The target is a DUF2249 domain-containing protein from Betaproteobacteria, or possibly just one domain of it. The binding site spans a helical surface, the strands beside it and nearby loops, and mixes aromatic with charged side chains. The binder is a 118-residue nanobody (VHH).

Target sequence: MNATTIDRIVVPTVPREQRHATIFARFDALAVGGAFEILNDHDPMPLYFQFDQLRAGQFTWDYLQRGPEEFLVRIGRTRAGAAAGAVENCGDDSTSGCACSGT

Starting nanobody: QVQLVESGGGLVQPGGSLRLSCVASGFTVRSAFMNWFRQAPGKEREFVAGVLDNSDSTYYADSVKGRFTVSRDDAKNTVYLQMNSLKPEDTGVYYCKRGGTRSNPDLWGQGTQVTVSS

The predicted pose of the binder on its target:
Amino acid sequence: MNATTIDRIVVPTVPREQRHATIFARFDALAVGGAFEILNDHDPMPLYFQFDQLRAGQFTWDYLQRGPEEFLVRIGRTRAGAAAGAVENCGDDSTSGCACSGT
Amino acid sequence: QVQLVESGGGLVQPGGSLRLSCVASGFTVRSAFMNWFRQAPGKEREFVAGVLDNSDSTYYADSVKGRFTVSRDDAKNTVYLQMNSLKPEDTGVYYCKRGGTRSNPDLWGQGTQVTVSS
């Protein structure tokens, strides 16, 4: 039995270059009213701004635990929205600011 | 009773500068994610810049990086957008936004017009 009924991504276990795609694919698969969690070892502030860039008006962001060692965030989907388009590639780990401004 | 009010927009020549202000009422800007968006005529609203709650961490869209600076004055409960080296493509209505949570939906201001033209 897979007791992973809590929809959670443990971000440090995901290869760095795959984190953006993994998280956004999970968000896009949510039904309206659905949510998933991310667990990170640092405040995932850059990810918040990527959501604001790519899914503005479509999501909520709630800290369930805010450090000092673990950061647990619930990301909810409030409506179906238009895809963010090509900007998603520009928002990846090398140029989007996840690595550049927050680390 | 919560509200965001933007100001500081106007007409400016290319290469010029403007400083936008977003004054919040009914909540503390320090405790929220605060963002600037803009919307050109006939276009979708797009992210410009943001500042994290309880932090100096900021983020910028690639199209404004190096030219715009977002900041927050906790004492005045105000978020600023300093816009330098303005280009015609920066023209649009600029909105201040407080990020949404489960209990509190996104809060948008009414916007302030910025027009960059010769």

Numbering is sequential along each chain, not an antibody scheme. The target's helical surface includes Met45, Tyr48, Phe49 and Asp52, while its strands supply Trp61, Asp62, Tyr63 and Arg66. All structures and binding effects here are computed, not measured, and may be mistaken. Each trial makes one mutation in the template, meaning the best design so far.

## Trial 1: Phe33 to His

If Phe33 in CDR1 becomes His, binding is predicted to improve. Phe lies against the target's Tyr48, Trp61 and Tyr63, whereas His keeps only Tyr48. Fewer contacts don't explain a gain, though a more polar ring may suit this spot. His33 enters the template.

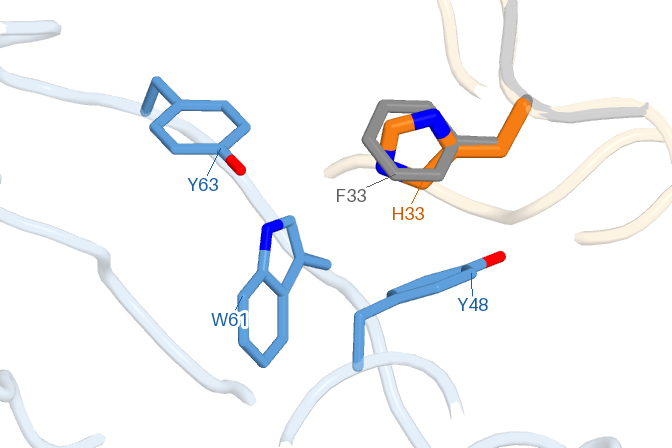
Phe33 to His near target Tyr48, Trp61 and Tyr63, with the old binder laid onto the new pose, the old side chain gray, the new one orange and target residues blue. Each close-up shows one of several predicted models, with close polar atoms joined by dashes; the text counts only contacts that most of the models share.

## Trial 2: Tyr59 to Asp

With the binder's Tyr59 changed to Asp, predicted binding holds about level. Tyr rests on the target's Tyr48 and Phe49 and hydrogen-bonds to its Asp52. Asp retains only Phe49, and the pose shifts. The lost contacts seem dispensable here, but with no gain the template keeps Tyr.

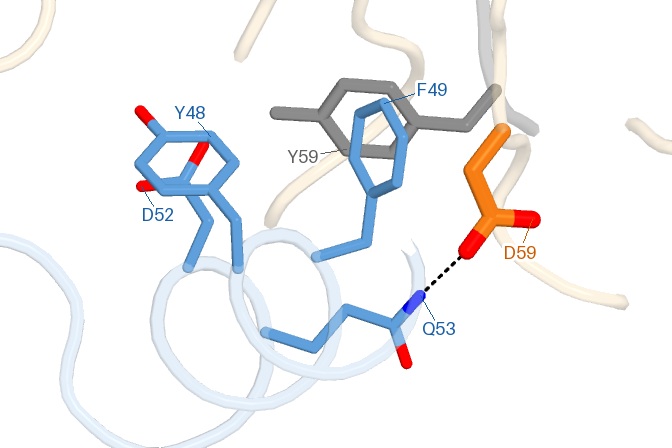
Tyr59 to Asp, with target Tyr48, Phe49, Asp52 and Gln53.

## Trial 3: Lys97 to Asn

Lys97 to Asn, in CDR3, is classed as strongly reducing predicted affinity. Lys forms a salt bridge with the target's Asp52, and the mutant has no reliable docked position. Short, neutral Asn presumably supplies neither the reach nor the charge this carboxylate needs.

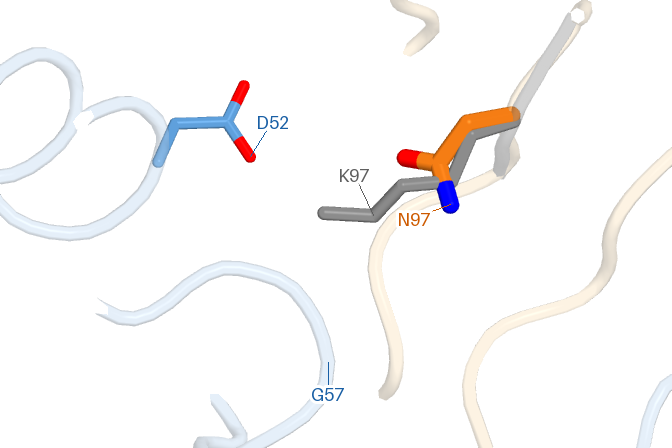
Lys97 to Asn, laid onto the earlier pose, with target Asp52 and Gly57.

## Trial 4: Gly100 to Asn

Replacing Gly100 in CDR3 with Asn would probably weaken binding. Gly makes a backbone-to-backbone hydrogen bond with the target's Trp61, and with Asn the complex becomes uncertain. Any residue has those backbone groups, so Gly's advantage may be its small size or conformational freedom.

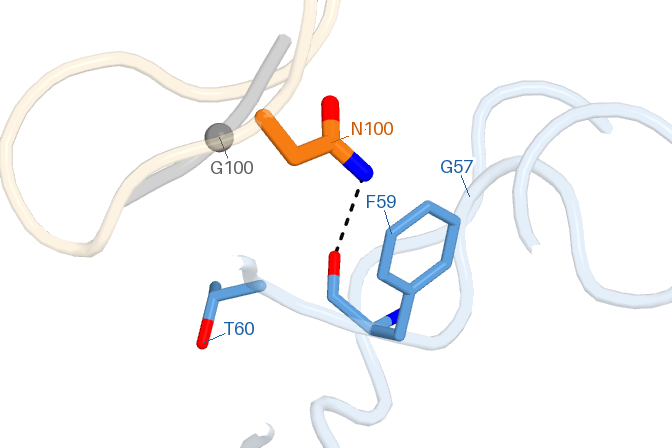
Gly100 to Asn, with target Gly57, Phe59 and Thr60.

## Trial 5: Thr101 to His

For Thr101 to His, also in CDR3, the prediction is much worse binding. Thr only grazes the target's Thr60, Trp61 and Asp62, yet the mutant cannot be placed with confidence. Such light contacts don't account for so large a loss.

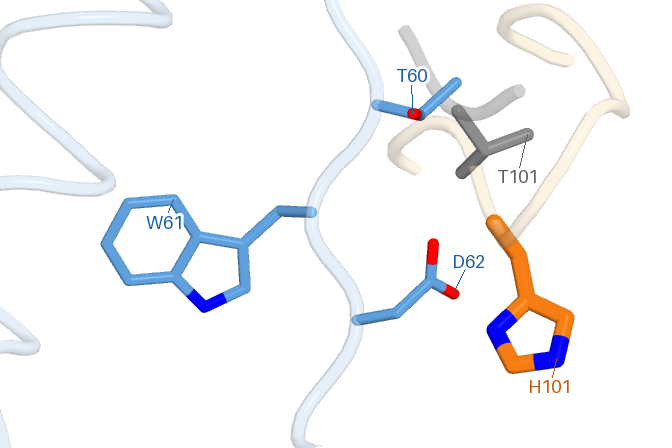
Thr101 to His, with target Thr60, Trp61 and Asp62.

## Trial 6: Thr101 to Tyr

Thr101 to Tyr rates as sharply affinity-reducing in the model. Thr's glancing contact with the same target strand again gives way to an unresolved pose. Perhaps its compact, branched side chain shapes the loop so that the binder's Gly100 can pair with the strand.

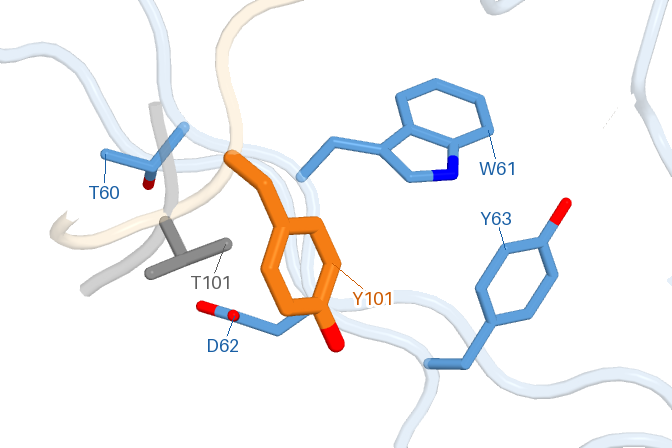
Thr101 to Tyr, with target Thr60, Trp61, Asp62 and Tyr63.

## Trial 7: Asp106 to Arg

If Asp106 in CDR3 is swapped for Arg, binding is expected to suffer badly. Asp hydrogen-bonds to the backbone of the target's Gly57, and no dependable pose emerges with Arg. A long, positive side chain is unlikely to reproduce the bond made by a short carboxylate.

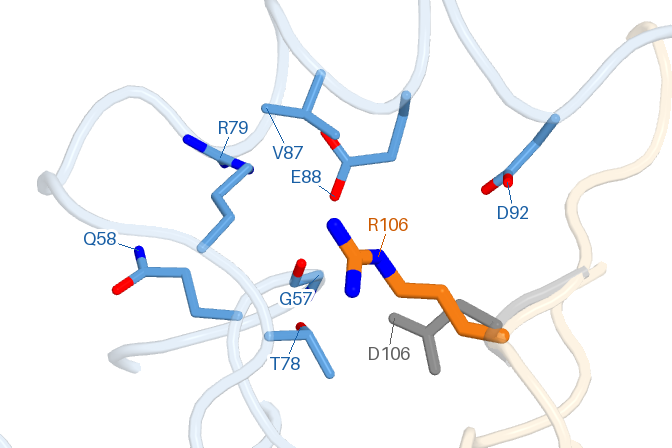
Asp106 to Arg, laid onto the earlier pose, with target Gly57, Gln58, Thr78 and Arg79 among the residues drawn.

## Trial 8: Leu52 to Ala

When the binder's Leu52, in CDR2, becomes Ala, predicted binding improves. Both side chains sit against the target's Met45 and Phe49. Since the partners are unchanged, the reason isn't evident, but a methyl group may fit the helical surface with less crowding. Ala52 joins His33 in the template.

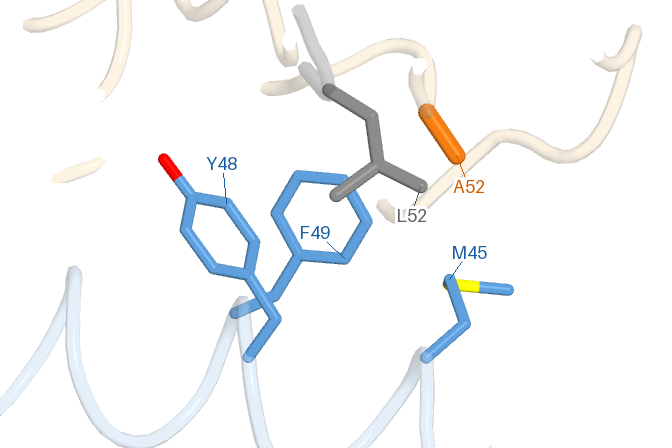
Leu52 to Ala, with target Met45, Tyr48 and Phe49.

## Trial 9: Gly50 to Asn

Gly50 to Asn, in CDR2, falls among the mutations predicted to cut affinity heavily. Gly just brushes the target's Phe49, and the mutant's placement is unclear. Having no side chain here may leave the room that this target ring needs.

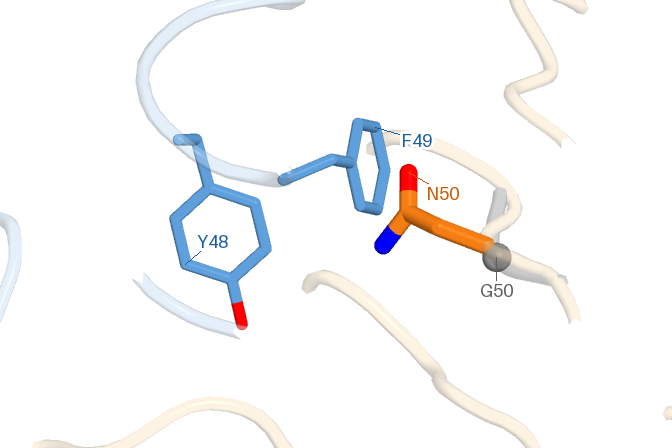
Gly50 to Asn, laid onto the earlier pose, with target Tyr48 and Phe49.

## Trial 10: Asn35 to Met

Should Asn35 in CDR1 become Met, binding would probably be severely compromised. Asn hydrogen-bonds to the target's Tyr48 and Asp52, while Met yields no trustworthy complex. Its longer, greasy side chain cannot replace the amide and likely leaves those polar groups unsatisfied.

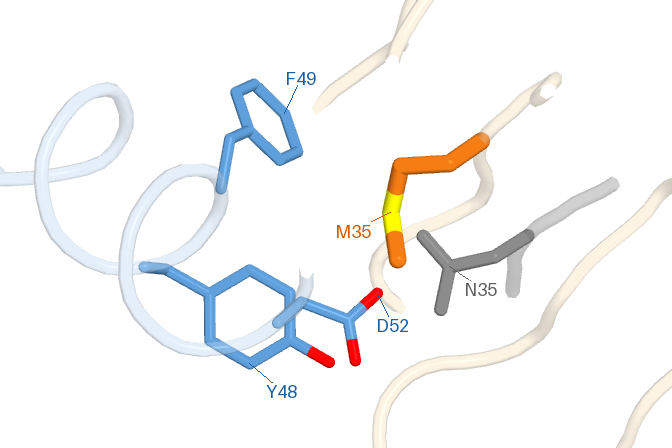
Asn35 to Met, with target Tyr48, Phe49 and Asp52.

## Trial 11: Gly100 to Glu

With Glu in place of the binder's Gly100, computed binding worsens greatly. The template's backbone bond to target Trp61 gives way to an uncertain pose. Neutral Asn and acidic Glu both lose ground, suggesting that a side chain is itself the problem, with length or charge perhaps adding to it.

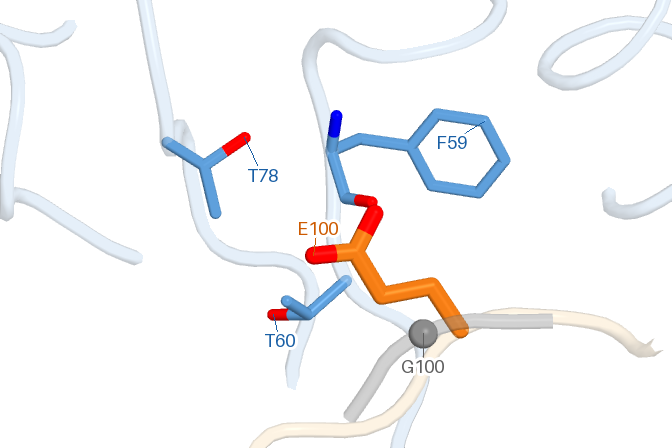
Gly100 to Glu, with target Phe59, Thr60 and Thr78.

## Trial 12: Thr101 to Ala

The binder's Thr101 to Ala is classed as a large loss of predicted affinity. In this template Thr leans on the target's Asp62, and the Ala mutant finds no convincing position. Smaller and larger replacements both fare poorly, so bulk alone is no explanation. Thr's branching or hydroxyl may support the loop.

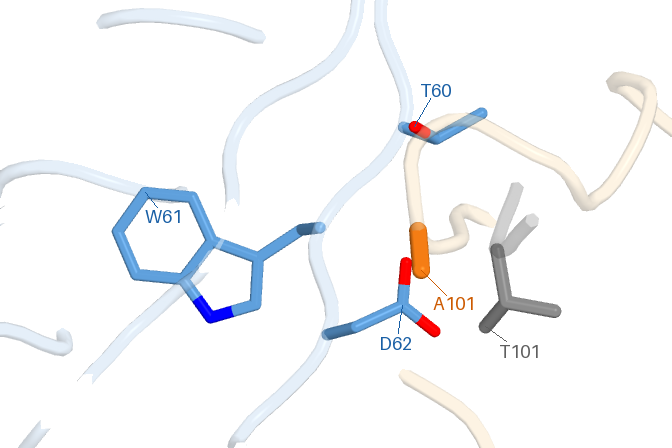
Thr101 to Ala, laid onto the earlier pose, with target Thr60, Trp61 and Asp62.

## Trial 13: His33 to Tyr

If the binder's His33 becomes Tyr, binding is expected to improve greatly. His touches only the target's Tyr48, whereas Tyr packs against Tyr48, Phe49 and Tyr63 and hydrogen-bonds to Tyr63. A ring with a polar group seems to suit this aromatic patch, which would also fit His outdoing Phe. The template now carries Tyr33 and Ala52.

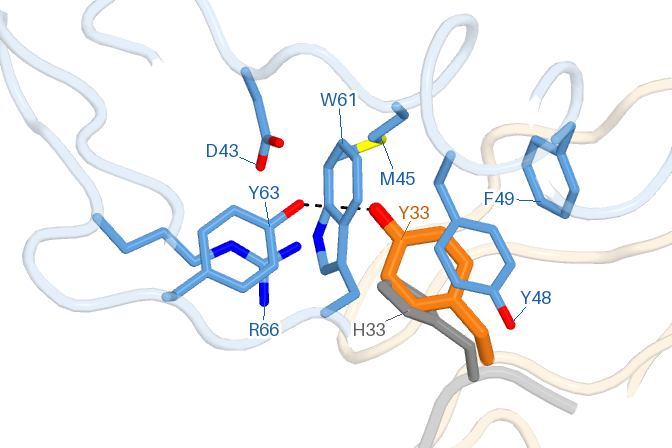
His33 to Tyr, with surrounding target residues including Tyr48, Phe49, Trp61 and Tyr63.

## Trial 14: Tyr33 to Thr

Changing the binder's Tyr33 to Thr makes predicted binding far worse. The aromatic packing and the bond to target Tyr63 are replaced by a complex too uncertain to read. Thr also has a hydroxyl, but apparently that is of little use without the ring's surface and reach.

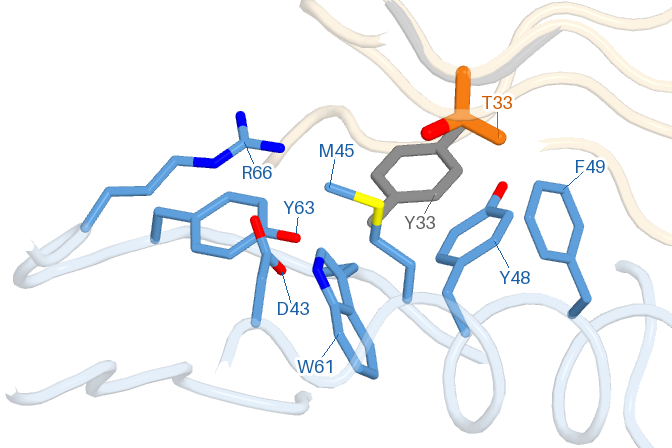
Tyr33 to Thr, laid onto the earlier pose, with target residues including Tyr48, Phe49 and Tyr63.

## Trial 15: Tyr59 to Val

Tyr59 to Val, in the binder's CDR2, counts as affinity-reducing in the prediction. Tyr now covers the target's Pro46 and Phe49, while Val reaches only Phe49 and the pose moves. Losing Pro46 may matter, but Asp was tolerated in an earlier template, so the lack of a ring is not a full explanation.

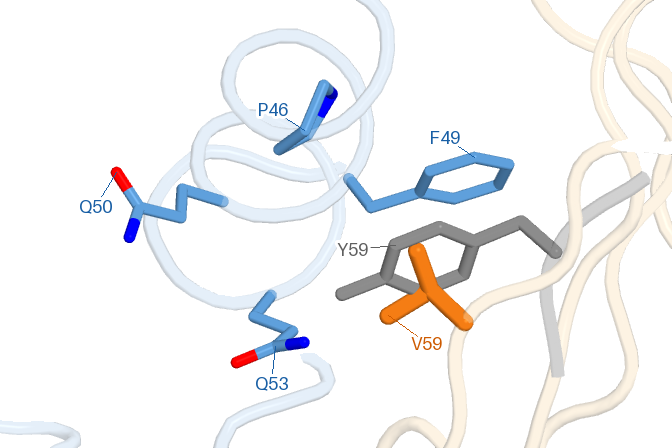
Tyr59 to Val, with target Pro46, Phe49, Gln50 and Gln53.

## Trial 16: Ala52 to Trp

Putting Trp in place of the binder's Ala52 would probably impair binding severely. Trp keeps the target's Met45 and Phe49 and adds Tyr48, Trp61 and Tyr63, but the pose shifts. The binder's Tyr33 gains target Trp61 while losing Phe49 and both its packing and hydrogen bond with Tyr63. The big indole appears to displace a more valuable neighbor.

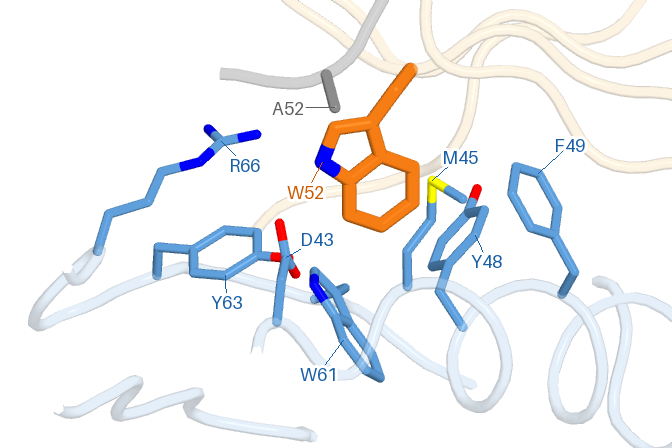
Ala52 to Trp, with target residues including Met45, Tyr48, Phe49, Trp61 and Tyr63.

## Trial 17: Tyr59 to Phe

For the binder's Tyr59 to Phe, modelled binding stays about the same. Phe preserves contact with the target's Pro46 and Phe49 and picks up Met45 as the pose shifts. The hydroxyl seems unnecessary, but removing it brings no clear benefit, so Tyr stays.

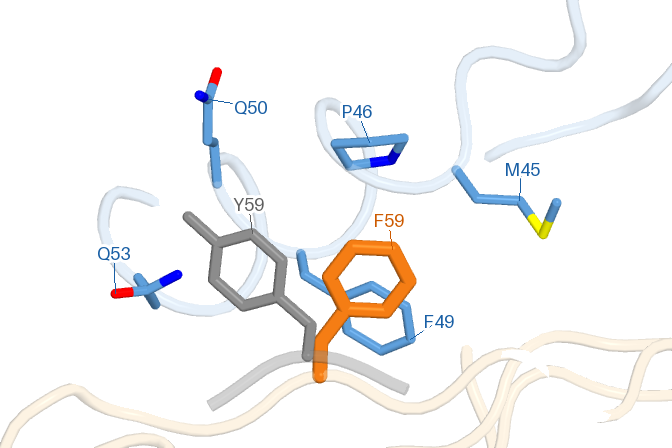
Tyr59 to Phe, with target Met45, Pro46, Phe49, Gln50 and Gln53.

## What the target wants

The best design differs from the start by Phe33 to Tyr and Leu52 to Ala. It is predicted to bind far better, and its interface is modelled with confidence.

Final nanobody: QVQLVESGGGLVQPGGSLRLSCVASGFTVRSAYMNWFRQAPGKEREFVAGVADNSDSTYYADSVKGRFTVSRDDAKNTVYLQMNSLKPEDTGVYYCKRGGTRSNPDLWGQGTQVTVSS

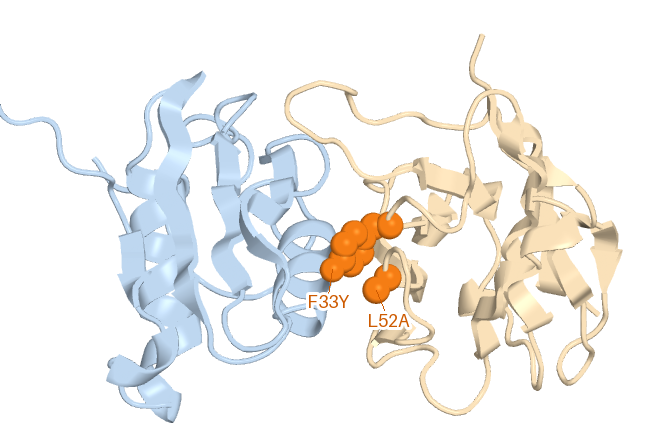
The whole final complex, with the target pale blue, the binder pale orange and the side chains that differ from the start as orange spheres.

The predictions favor a ring with a polar group at binder position 33, especially Tyr, against the target's Tyr48, Phe49 and Tyr63. Nearby they favor small residues, Gly50 and Ala52. The target's Asp52 is best served by the binder's Asn35 as a hydrogen-bond partner and Lys97 as a counter-charge. In CDR3, they favor Gly100 for backbone pairing with target Trp61, Thr101 beside it, and Asp106 for the target's Gly57 backbone.

Binder position 59 is more forgiving, tolerating Phe or Asp, though Val costs predicted affinity. The framework's Phe37 and Phe47 cover the target helix, binder Asp53 forms a salt bridge with target Arg66, and binder Arg102 meets target Asp62, but none of these was varied.

The predictions argue against adding bulk at binder positions 50, 52 or 100, removing the ring at 33, replacing Thr101, or giving up the polar pairings of 35, 97 and 106. Extra contacts are a poor bargain when they push Tyr33 out of place.